# Mutating a minibinder against an NTE family protein

The target was an NTE family protein from Alphaproteobacteria.

Target sequence, possibly a single domain: MVKRRNFLLAAGLGLAAASGSSRAEQDDMTPADTPQPSRNGIALALGGGAAKAFAHIPFLETLDDMGIRPQQIAGTSMGSIIGALYCGGMSGRGIREFALETFSGGPSLFKRLLLDTGDNWSSLFNLFRPAVIEPEVLLKSLLPEGFPDRFSDLDIPLKVVATDFYGQSQKIMSEGPLLPAIAASSALPVLLTPVRVDGRVLIDGGFVNPTPFDILDSSRYATIGIDVTGSDDEDTGEIPSSMDTWTGSMSITQHSIVLEKLQTSQPDLFIAPPVGQFETMDFFEIEAILAAASEQQDVFRQGVESILQNQP

Starting binder sequence: GSKLTPEERKEAREAFLEAFGEEYRYHFGDKKVEDLSDKQFFKNVLIVIFYFNIYHSVLNLYQ

This is the structural model for those sequences.
Amino acid sequence: MVKRRNFLLAAGLGLAAASGSSRAEQDDMTPADTPQPSRNGIALALGGGAAKAFAHIPFLETLDDMGIRPQQIAGTSMGSIIGALYCGGMSGRGIREFALETFSGGPSLFKRLLLDTGDNWSSLFNLFRPAVIEPEVLLKSLLPEGFPDRFSDLDIPLKVVATDFYGQSQKIMSEGPLLPAIAASSALPVLLTPVRVDGRVLIDGGFVNPTPFDILDSSRYATIGIDVTGSDDEDTGEIPSSMDTWTGSMSITQHSIVLEKLQTSQPDLFIAPPVGQFETMDFFEIEAILAAASEQQDVFRQGVESILQNQP
Amino acid sequence: GSKLTPEERKEAREAFLEAFGEEYRYHFGDKKVEDLSDKQFFKNVLIVIFYFNIYHSVLNLYQ
Repeated sequence: MVKRRNFLLAAGLGLAAASGSSRAEQDDMTPADTPQPSRNGIALALGGGAAKAFAHIPFLETLDDMGIRPQQIAGTSMGSIIGALYCGGMSGRGIREFALETFSGGPSLFKRLLLDTGDNWSSLFNLFRPAVIEPEVLLKSLLPEGFPDRFSDLDIPLKVVATDFYGQSQKIMSEGPLLPAIAASSALPVLLTPVRVDGRVLIDGGFVNPTPFDILDSSRYATIGIDVTGSDDEDTGEIPSSMDTWTGSMSITQHSIVLEKLQTSQPDLFIAPPVGQFETMDFFEIEAILAAASEQQDVFRQGVESILQNQP
Repeated sequence: GSKLTPEERKEAREAFLEAFGEEYRYHFGDKKVEDLSDKQFFKNVLIVIFYFNIYHSVLNLYQ
């Protein structure tokens, strides 16, 4: 009776003011740095969308196959985790293999969590009964060996977006310890605890900037946004449950933020992979998500080629 | 599942129902966990935990 889509829209979602702060990264720019008609290289924004964010992986593989390395990456929530792996030196194919190993079939995810508890299944499941989990602890259990300690260890500059809860504003992190930053960016309310970073209480970045293409340095780089916030929920005309309405409101809000930002800030390439049929908690549908995103690889490749042909 | 032994599989299902049996039955009715593949079981585990967290937060708002 209860359908998967009744859970759908909660996990990567949030209510946020659409007050993204692309200007924070560009405050140092002078007129001489602005009108550069021949920008060099690309900058990439990886949007949040919980399980749908696996859709980023085929596009990273496409960049690898083209021999193209982004000069800058911005990520929100799950997009920041994938971004951190890539910026840390993992290839798109390496990230694919790691994600499949962790999420394919389901048991591997929970077995990795068991290793950190040192206990049995009963202790693991009861850990979720209070329903408050620290995102740093979760990520430590799931991230691969050798994950970089600090932003300065990354091969590609990374910006990680979180929501400053009391400031009611975007928090962009690009320095210091890496794990707390991506934990904060992924700290989905209700499921995961907020993260304190430098005296600020931070939650998931999807509430302020789900697909953060507007914080990329567009004066220096062609900008690319990959957005996974869309949903293809079937319109049955039925009144949703109170729970589905509440969780769906978060998804609608995030998608609305992206659409509003597109009206005021246009990336040079915007890709919305066809993953709207998947639910935010469909972590075990990773093979299908990857396959769906792969359908847009040629469009992405052609868009990147067009950008590069317009650069000296 | 190819990574679970039969004992691990049994233990996981029994432990889950002990912790979340009421929530599981509310969501999935009479569907027995024994009849699920490992993929289906762990997907249902994730759904129940997630739904429990949301439900619990909503109830706390009204108390």

Every structure and binding outcome here came from a prediction, and none from a measurement.

## Val45 to Thr

With Val45 mutated to Thr, predicted binding was essentially unaffected. Val45, in the binder's second helix, lay against the target's Phe110 and Phe125, and threonine kept both neighbours. The two side chains have nearly the same branched shape, which probably let a hydroxyl pass in this greasy spot. The starting design remained the parent, the best so far and the base for the next mutation.

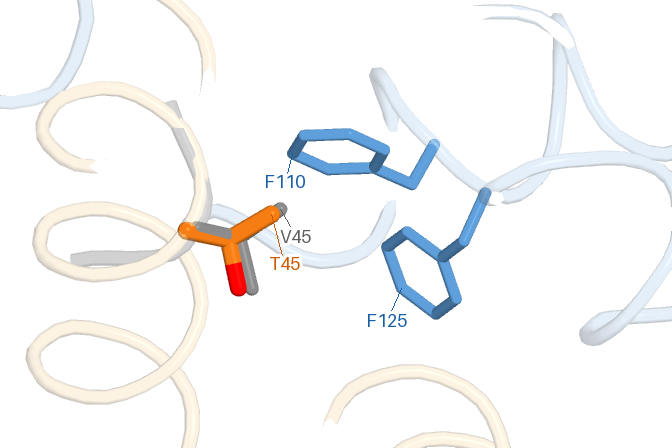
Val45 to Thr beside target Phe110 and Phe125, with the old side chain in gray, the new one in orange and target residues in blue. Here and below, any dashes link polar atoms that lie close in one sampled model; only those that persist from model to model count as bonds in the text.

## Phe42 to His

Changing Phe42 to His weakened predicted binding relative to the parent. From the second helix, the phenylalanine had reached the target's Gly106, Pro107, Phe110, Trp121 and Phe284. The variant could not be placed reliably, so its contacts were unknown, but a smaller, more polar ring seemed a poor match for so hydrophobic a site. Phe42 stayed.

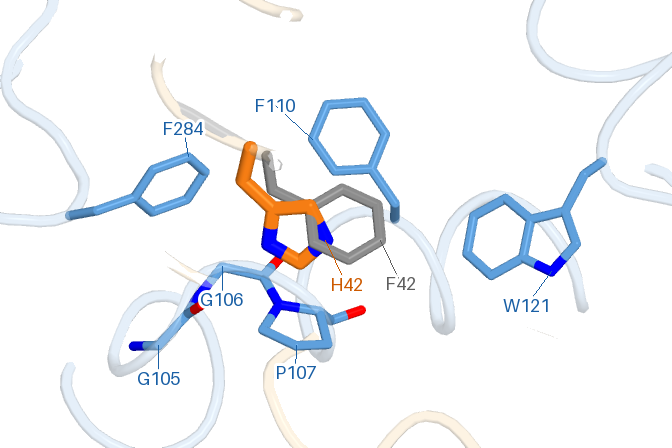
Phe42 to His, with the variant laid onto the parent's pose, among target Gly106, Pro107, Phe110, Trp121 and Phe284.

## Phe42 to Tyr and Ser57 to Val

Applied together, Phe42 to Tyr and Ser57 to Val were predicted to harm binding, and both were dropped. Ser57, farther along the second helix, had only grazed the target's Val190. Tyrosine may have pushed a hydroxyl into the nonpolar surroundings of position 42, but with an uncertain pose and two simultaneous mutations, neither could be singled out.

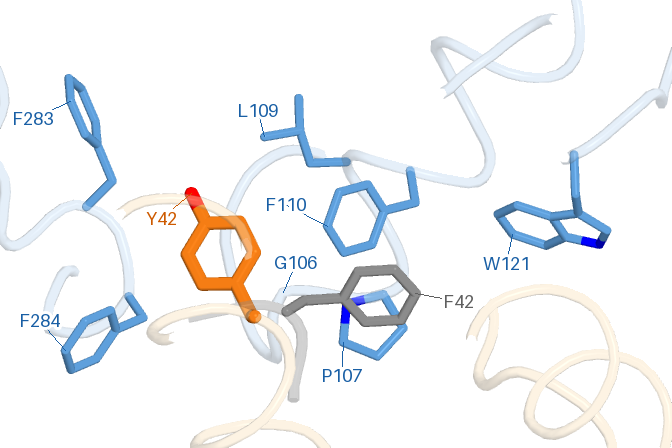
Phe42 to Tyr among target Pro107, Leu109, Phe110, Trp121, Phe283 and Phe284.

## Gly1 to Arg

For Gly1 to Arg, computed binding was about the same. The binder's first residue sat in a loop and had no lasting contact with the target as either glycine or arginine. The added charge apparently found no partner, and the parent was retained.

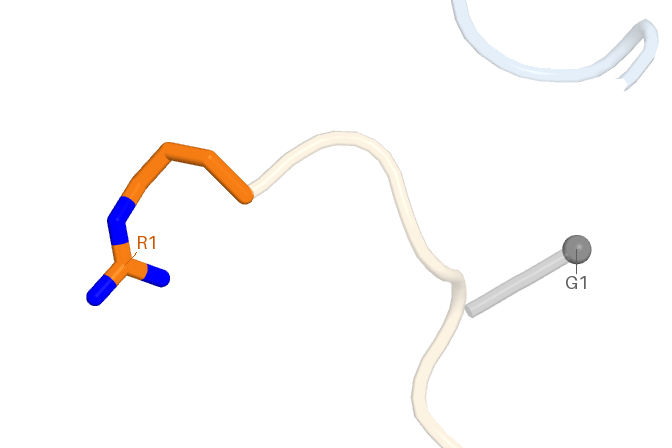
Gly1 to Arg, with the parent laid onto the new pose and no target residue near enough to draw.

## Glu23 to Met and Phe52 to Met

When Glu23 and Phe52 both became Met, modelled binding fell below the parent's. Glu23, in the first helix, had formed a salt bridge with the target's Arg129, while Phe52, in the second, rested on that arginine and on target Ala131. Methionine offers neither a charge nor a flat ring, so either loss could have mattered. The variant gave no dependable pose to settle the question and was set aside.

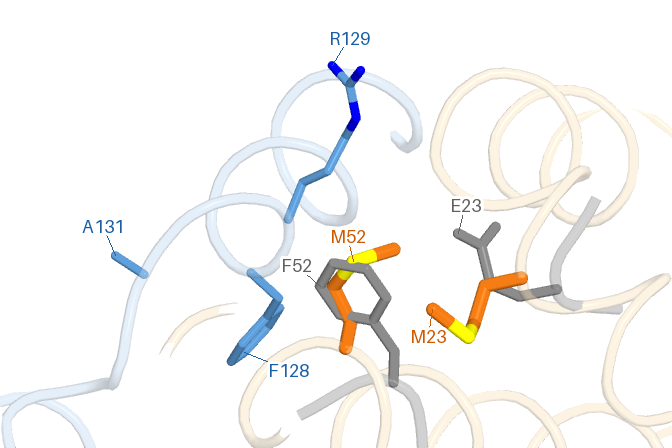
Phe52 to Met and Glu23 to Met near target Phe128, Arg129 and Ala131.

## Phe52 to Tyr

Phe52 to Tyr was predicted to be neutral for binding. The ring still lay on the target's Arg129 and Ala131, and the tyrosine added a hydrogen bond to the Arg129 backbone. That bond brought no evident benefit, perhaps because it merely replaced bonds to water. The parent kept its phenylalanine.

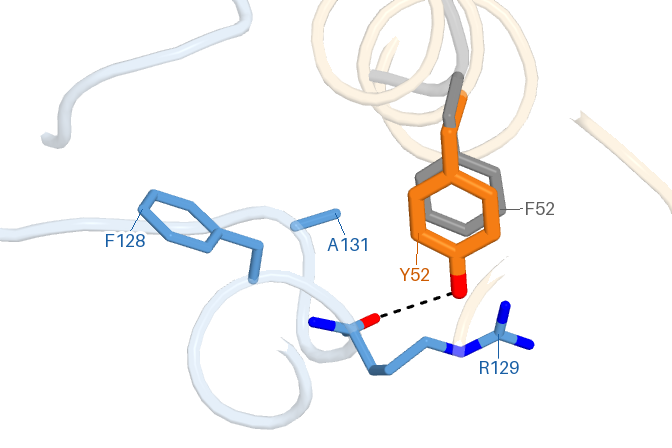
Phe52 to Tyr beside target Phe128, Arg129 and Ala131.

## Leu4 to Ile

With Leu4 changed to Ile, predicted binding suffered. Leu4, in the binder's N-terminal loop, had nestled against the target's Pro107 and Lys111. Isoleucine is similarly hydrophobic but branches closer to the backbone, so shape was the likely difficulty, although the modelled complex was too uncertain to show it. Leucine was kept.

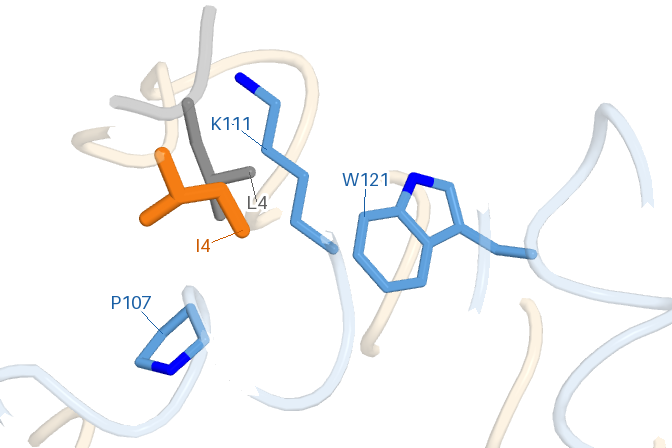
Leu4 to Ile near target Pro107, Lys111 and Trp121.

## Gly1 to Met

After Gly1 was mutated to Met, computed binding held steady against the parent. Unlike glycine, methionine brushed the target's Lys111, but some contacts elsewhere disappeared, including a backbone hydrogen bond from binder Lys3 to that same lysine. The mutation was not carried forward.

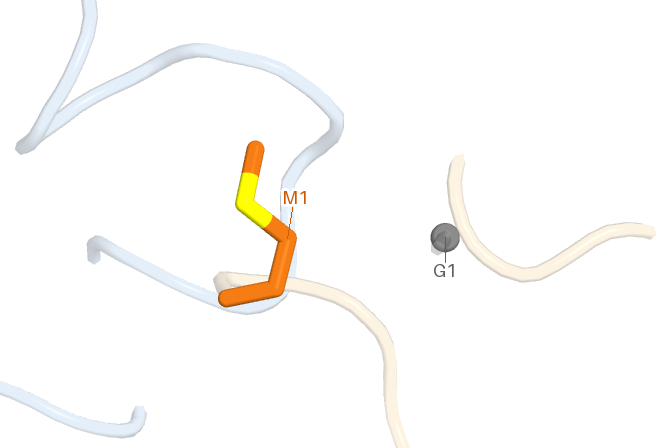
Gly1 to Met, with the parent laid onto the new pose and no target residue within drawing range.

## Ala12 to Leu

In this binder, Ala12 to Leu was predicted to be detrimental. The alanine's methyl group, on the first helix, sat directly against the target's Trp121. No trustworthy pose emerged for the variant, but the simplest reading was that leucine needed more room than the tryptophan left. Ala12 remained.

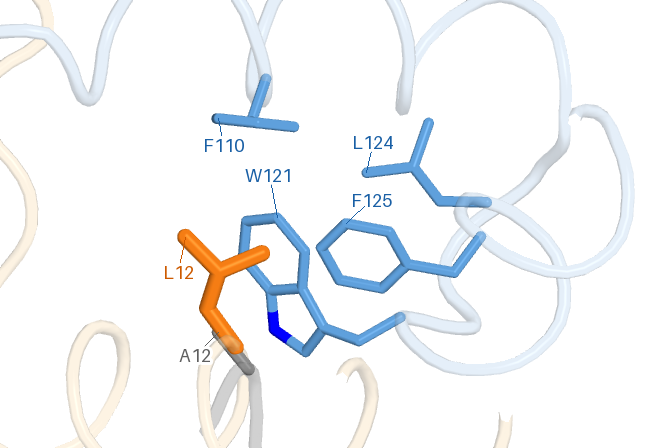
Ala12 to Leu among target Phe110, Trp121, Leu124 and Phe125.

## Glu8 to Asp and Asn53 to Phe

With Glu8 mutated to Asp and Asn53 to Phe, predicted binding improved greatly. Asn53, in the second helix, had touched the target's Ala131 and Leu191. Phenylalanine kept those contacts and extended to Phe128 and Ile133, plausibly filling a hydrophobic patch that the small amide had covered poorly.

In the first helix, shortening Glu8 to Asp traded a salt bridge with target Lys111 for a hydrogen bond to target Trp121, and binder Leu4 also came against that tryptophan. This variant alone could not divide the credit between the mutations. It became the parent, carrying both.

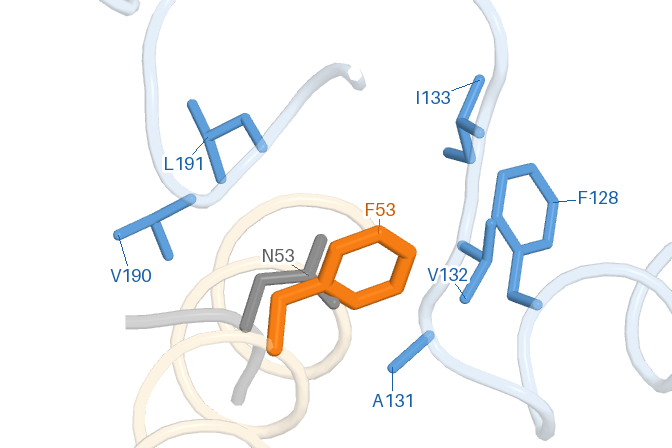
Asn53 to Phe among target Phe128, Ala131, Val132, Ile133, Val190 and Leu191.

## Ser2 to Leu

Replacing Ser2 with Leu strengthened predicted binding over the new parent. Serine, in the N-terminal loop, had only skimmed the target, whereas leucine settled against its Glu101, Lys111 and Arg112. Those residues have charged tips, but their hydrocarbon stems can offer a leucine a useful surface.

Binder Asp8 also gained a salt bridge to target Lys111 and packing against Trp121, while binder Asp38 and Lys39 lost some contacts. A better seated N-terminus probably outweighed those losses. Leu2 joined the parent.

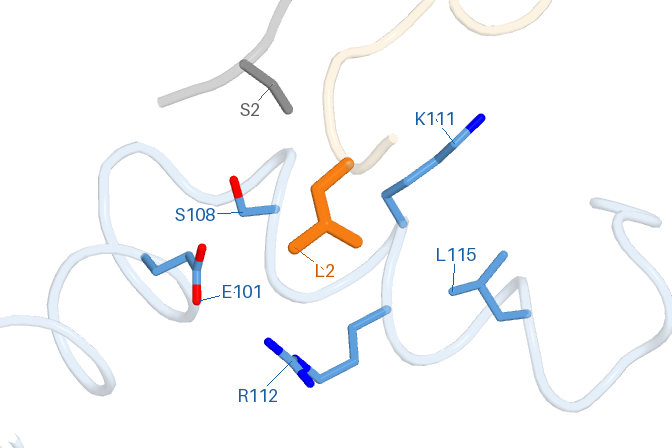
Ser2 to Leu, with the previous binder laid onto the new pose, near target Glu101, Ser108, Lys111, Arg112 and Leu115.

## Phe52 to Asn and Phe53 to Asn

Mutating both Phe52 and Phe53 to Asn was predicted to impair binding. Position 52 went from resting on the target's Arg129 and Ala131 to making only glancing contact with Phe128 and Arg129. Position 53 held on to target Ala131 and Leu191 but lost Phe128 and Ile133. Small amides seemed unable to replace the surface of the adjacent rings, and the parent stood.

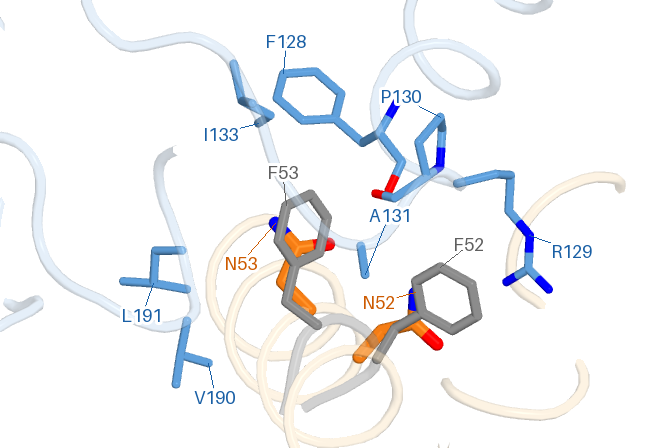
Phe52 to Asn and Phe53 to Asn near target Phe128, Arg129, Ala131, Ile133 and Leu191.

## Tyr26 to Arg

For Tyr26 to Arg, modelled binding suffered badly. Tyr26, in the first helix, had no persistent contact with the target, and the variant's placement was unreliable, so the contacts did not explain the loss. The tyrosine may have supported the binder's own fold. It was retained.

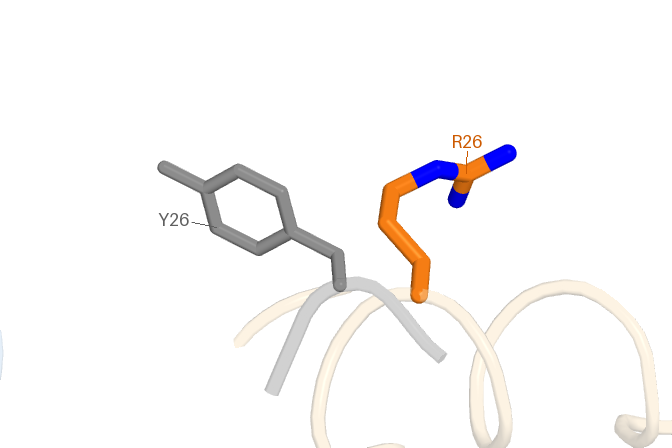
Tyr26 to Arg, with no target residue close enough to show.

## Arg25 to Glu

Changing Arg25 to Glu left predicted binding far below the parent's. Neither side chain engaged the target steadily from this first-helix position. Elsewhere, binder Asp8, Lys39 and Phe50 lost packing against target Trp121, Gly105 and Met281, respectively, while binder Phe42 gained it against target Phe284. The charge reversal may have acted indirectly, through the fold or overall electrostatics, but the cause was unclear. The variant was discarded.

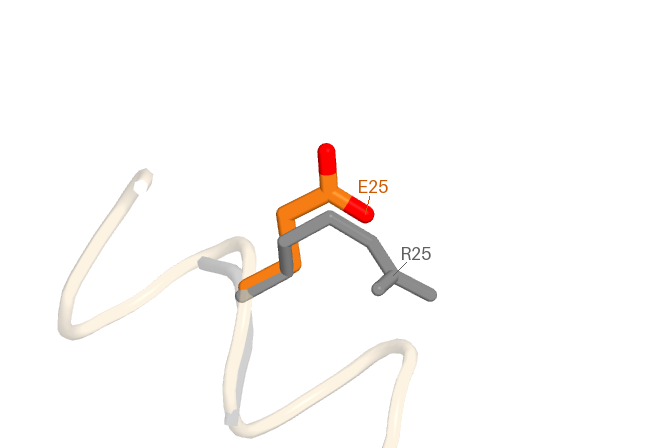
Arg25 to Glu, with no target residue near enough to appear.

## Gln40 to Glu

Gln40 to Glu was predicted to benefit binding. This second-helix position made no sustained contact with the target before or after, so the contacts offered no explanation. The new charge might have stabilised the helix or acted at longer range. Glu40 was carried into the parent.

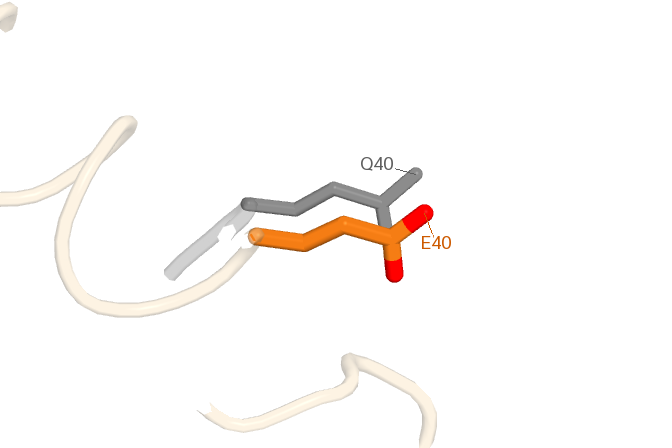
Gln40 to Glu, with no target residue close enough to draw.

## Phe53 to Asn

With Phe53 alone returned to Asn, computed binding dropped sharply. Asparagine hydrogen-bonded to the backbone of target Ala131 and Val132 and still touched Ala131, but gave up Phe128, Ile133 and Leu191. The polar bonds apparently could not repay the lost hydrophobic burial, and Phe53 stayed.

Because Asp8 was still present, this variant isolated the value of the ring. The earlier double asparagine variant had lost less ground, against a different parent, and the contacts did not make clear why.

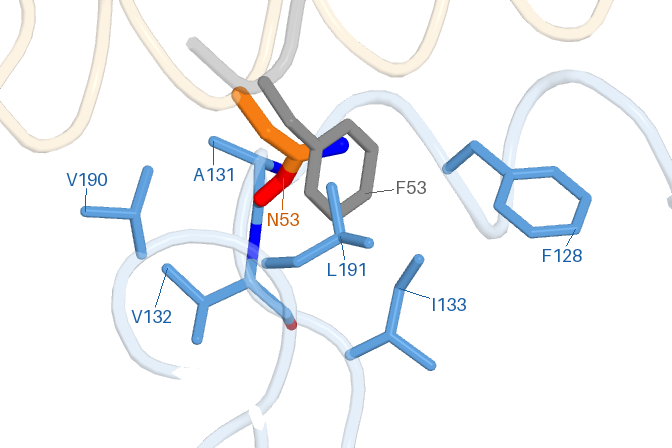
Phe53 to Asn among target Phe128, Ala131, Val132, Ile133 and Leu191.

## Phe52 to Asp

When Phe52 became Asp, predicted binding deteriorated greatly against the parent. Aspartate formed a salt bridge with the target's Arg129 but lost the ring's packing against Arg129 and Ala131. Binder Ala19, Phe42 and His56 also lost contact with target Phe125, Gly106 and Ala131, respectively. Covering the arginine seemed to matter more at this position than pairing with its charge, and the mutation was rejected.

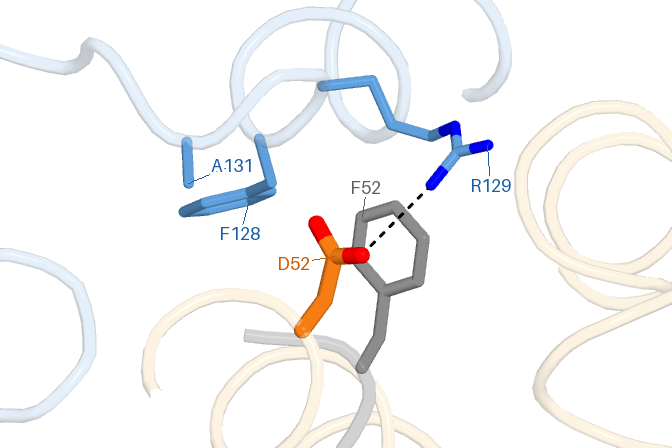
Phe52 to Asp beside target Phe128, Arg129 and Ala131.

## The final design and what the target wanted

The best design carried Ser2 to Leu, Glu8 to Asp, Gln40 to Glu and Asn53 to Phe. It was predicted to bind far better than the starting design, and its interface was modelled with confidence.

Final binder sequence: GLKLTPEDRKEAREAFLEAFGEEYRYHFGDKKVEDLSDKEFFKNVLIVIFYFFIYHSVLNLYQ

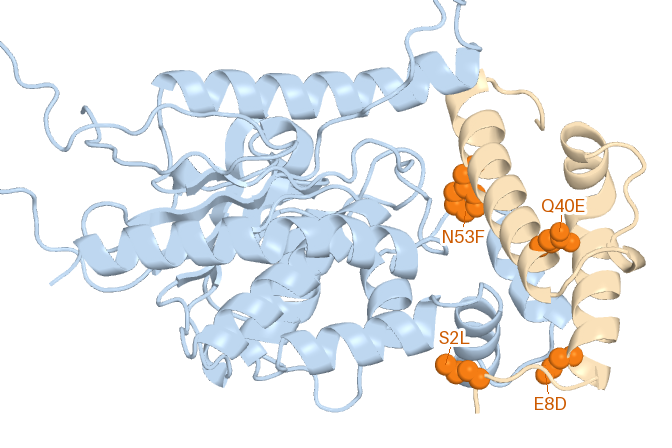
The whole final complex, with the target in pale blue, the binder in pale orange and the side chains that differ from the start as orange spheres.

The predictions favored aromatic rings along the binder's second helix. The clearest case was Phe53, set against the target's Phe128, Ala131, Ile133 and Leu191. Position 52 did best with Phe or Tyr over target Arg129 and Ala131, and position 42 with Phe beside target Pro107, Phe110 and Trp121. Position 45 accepted either Val or Thr.

Toward the binder's N-terminus, they favored a small Ala12 against target Trp121 and leucines at positions 2 and 4 around target Lys111. Binder Asp8 and Glu23 paired with target Lys111 and Arg129, respectively, although neither position was mutated alone. Binder Phe16 and Phe20 covered target Phe125 but went untested.

The predictions argued against trading the interface rings for small polar or charged side chains, even when a hydrogen bond or salt bridge resulted, and against crowding position 12 or moving the branch point at position 4. Away from the interface, they favored Glu40 and keeping Arg25 and Tyr26, so a position without target contacts was not necessarily free to change.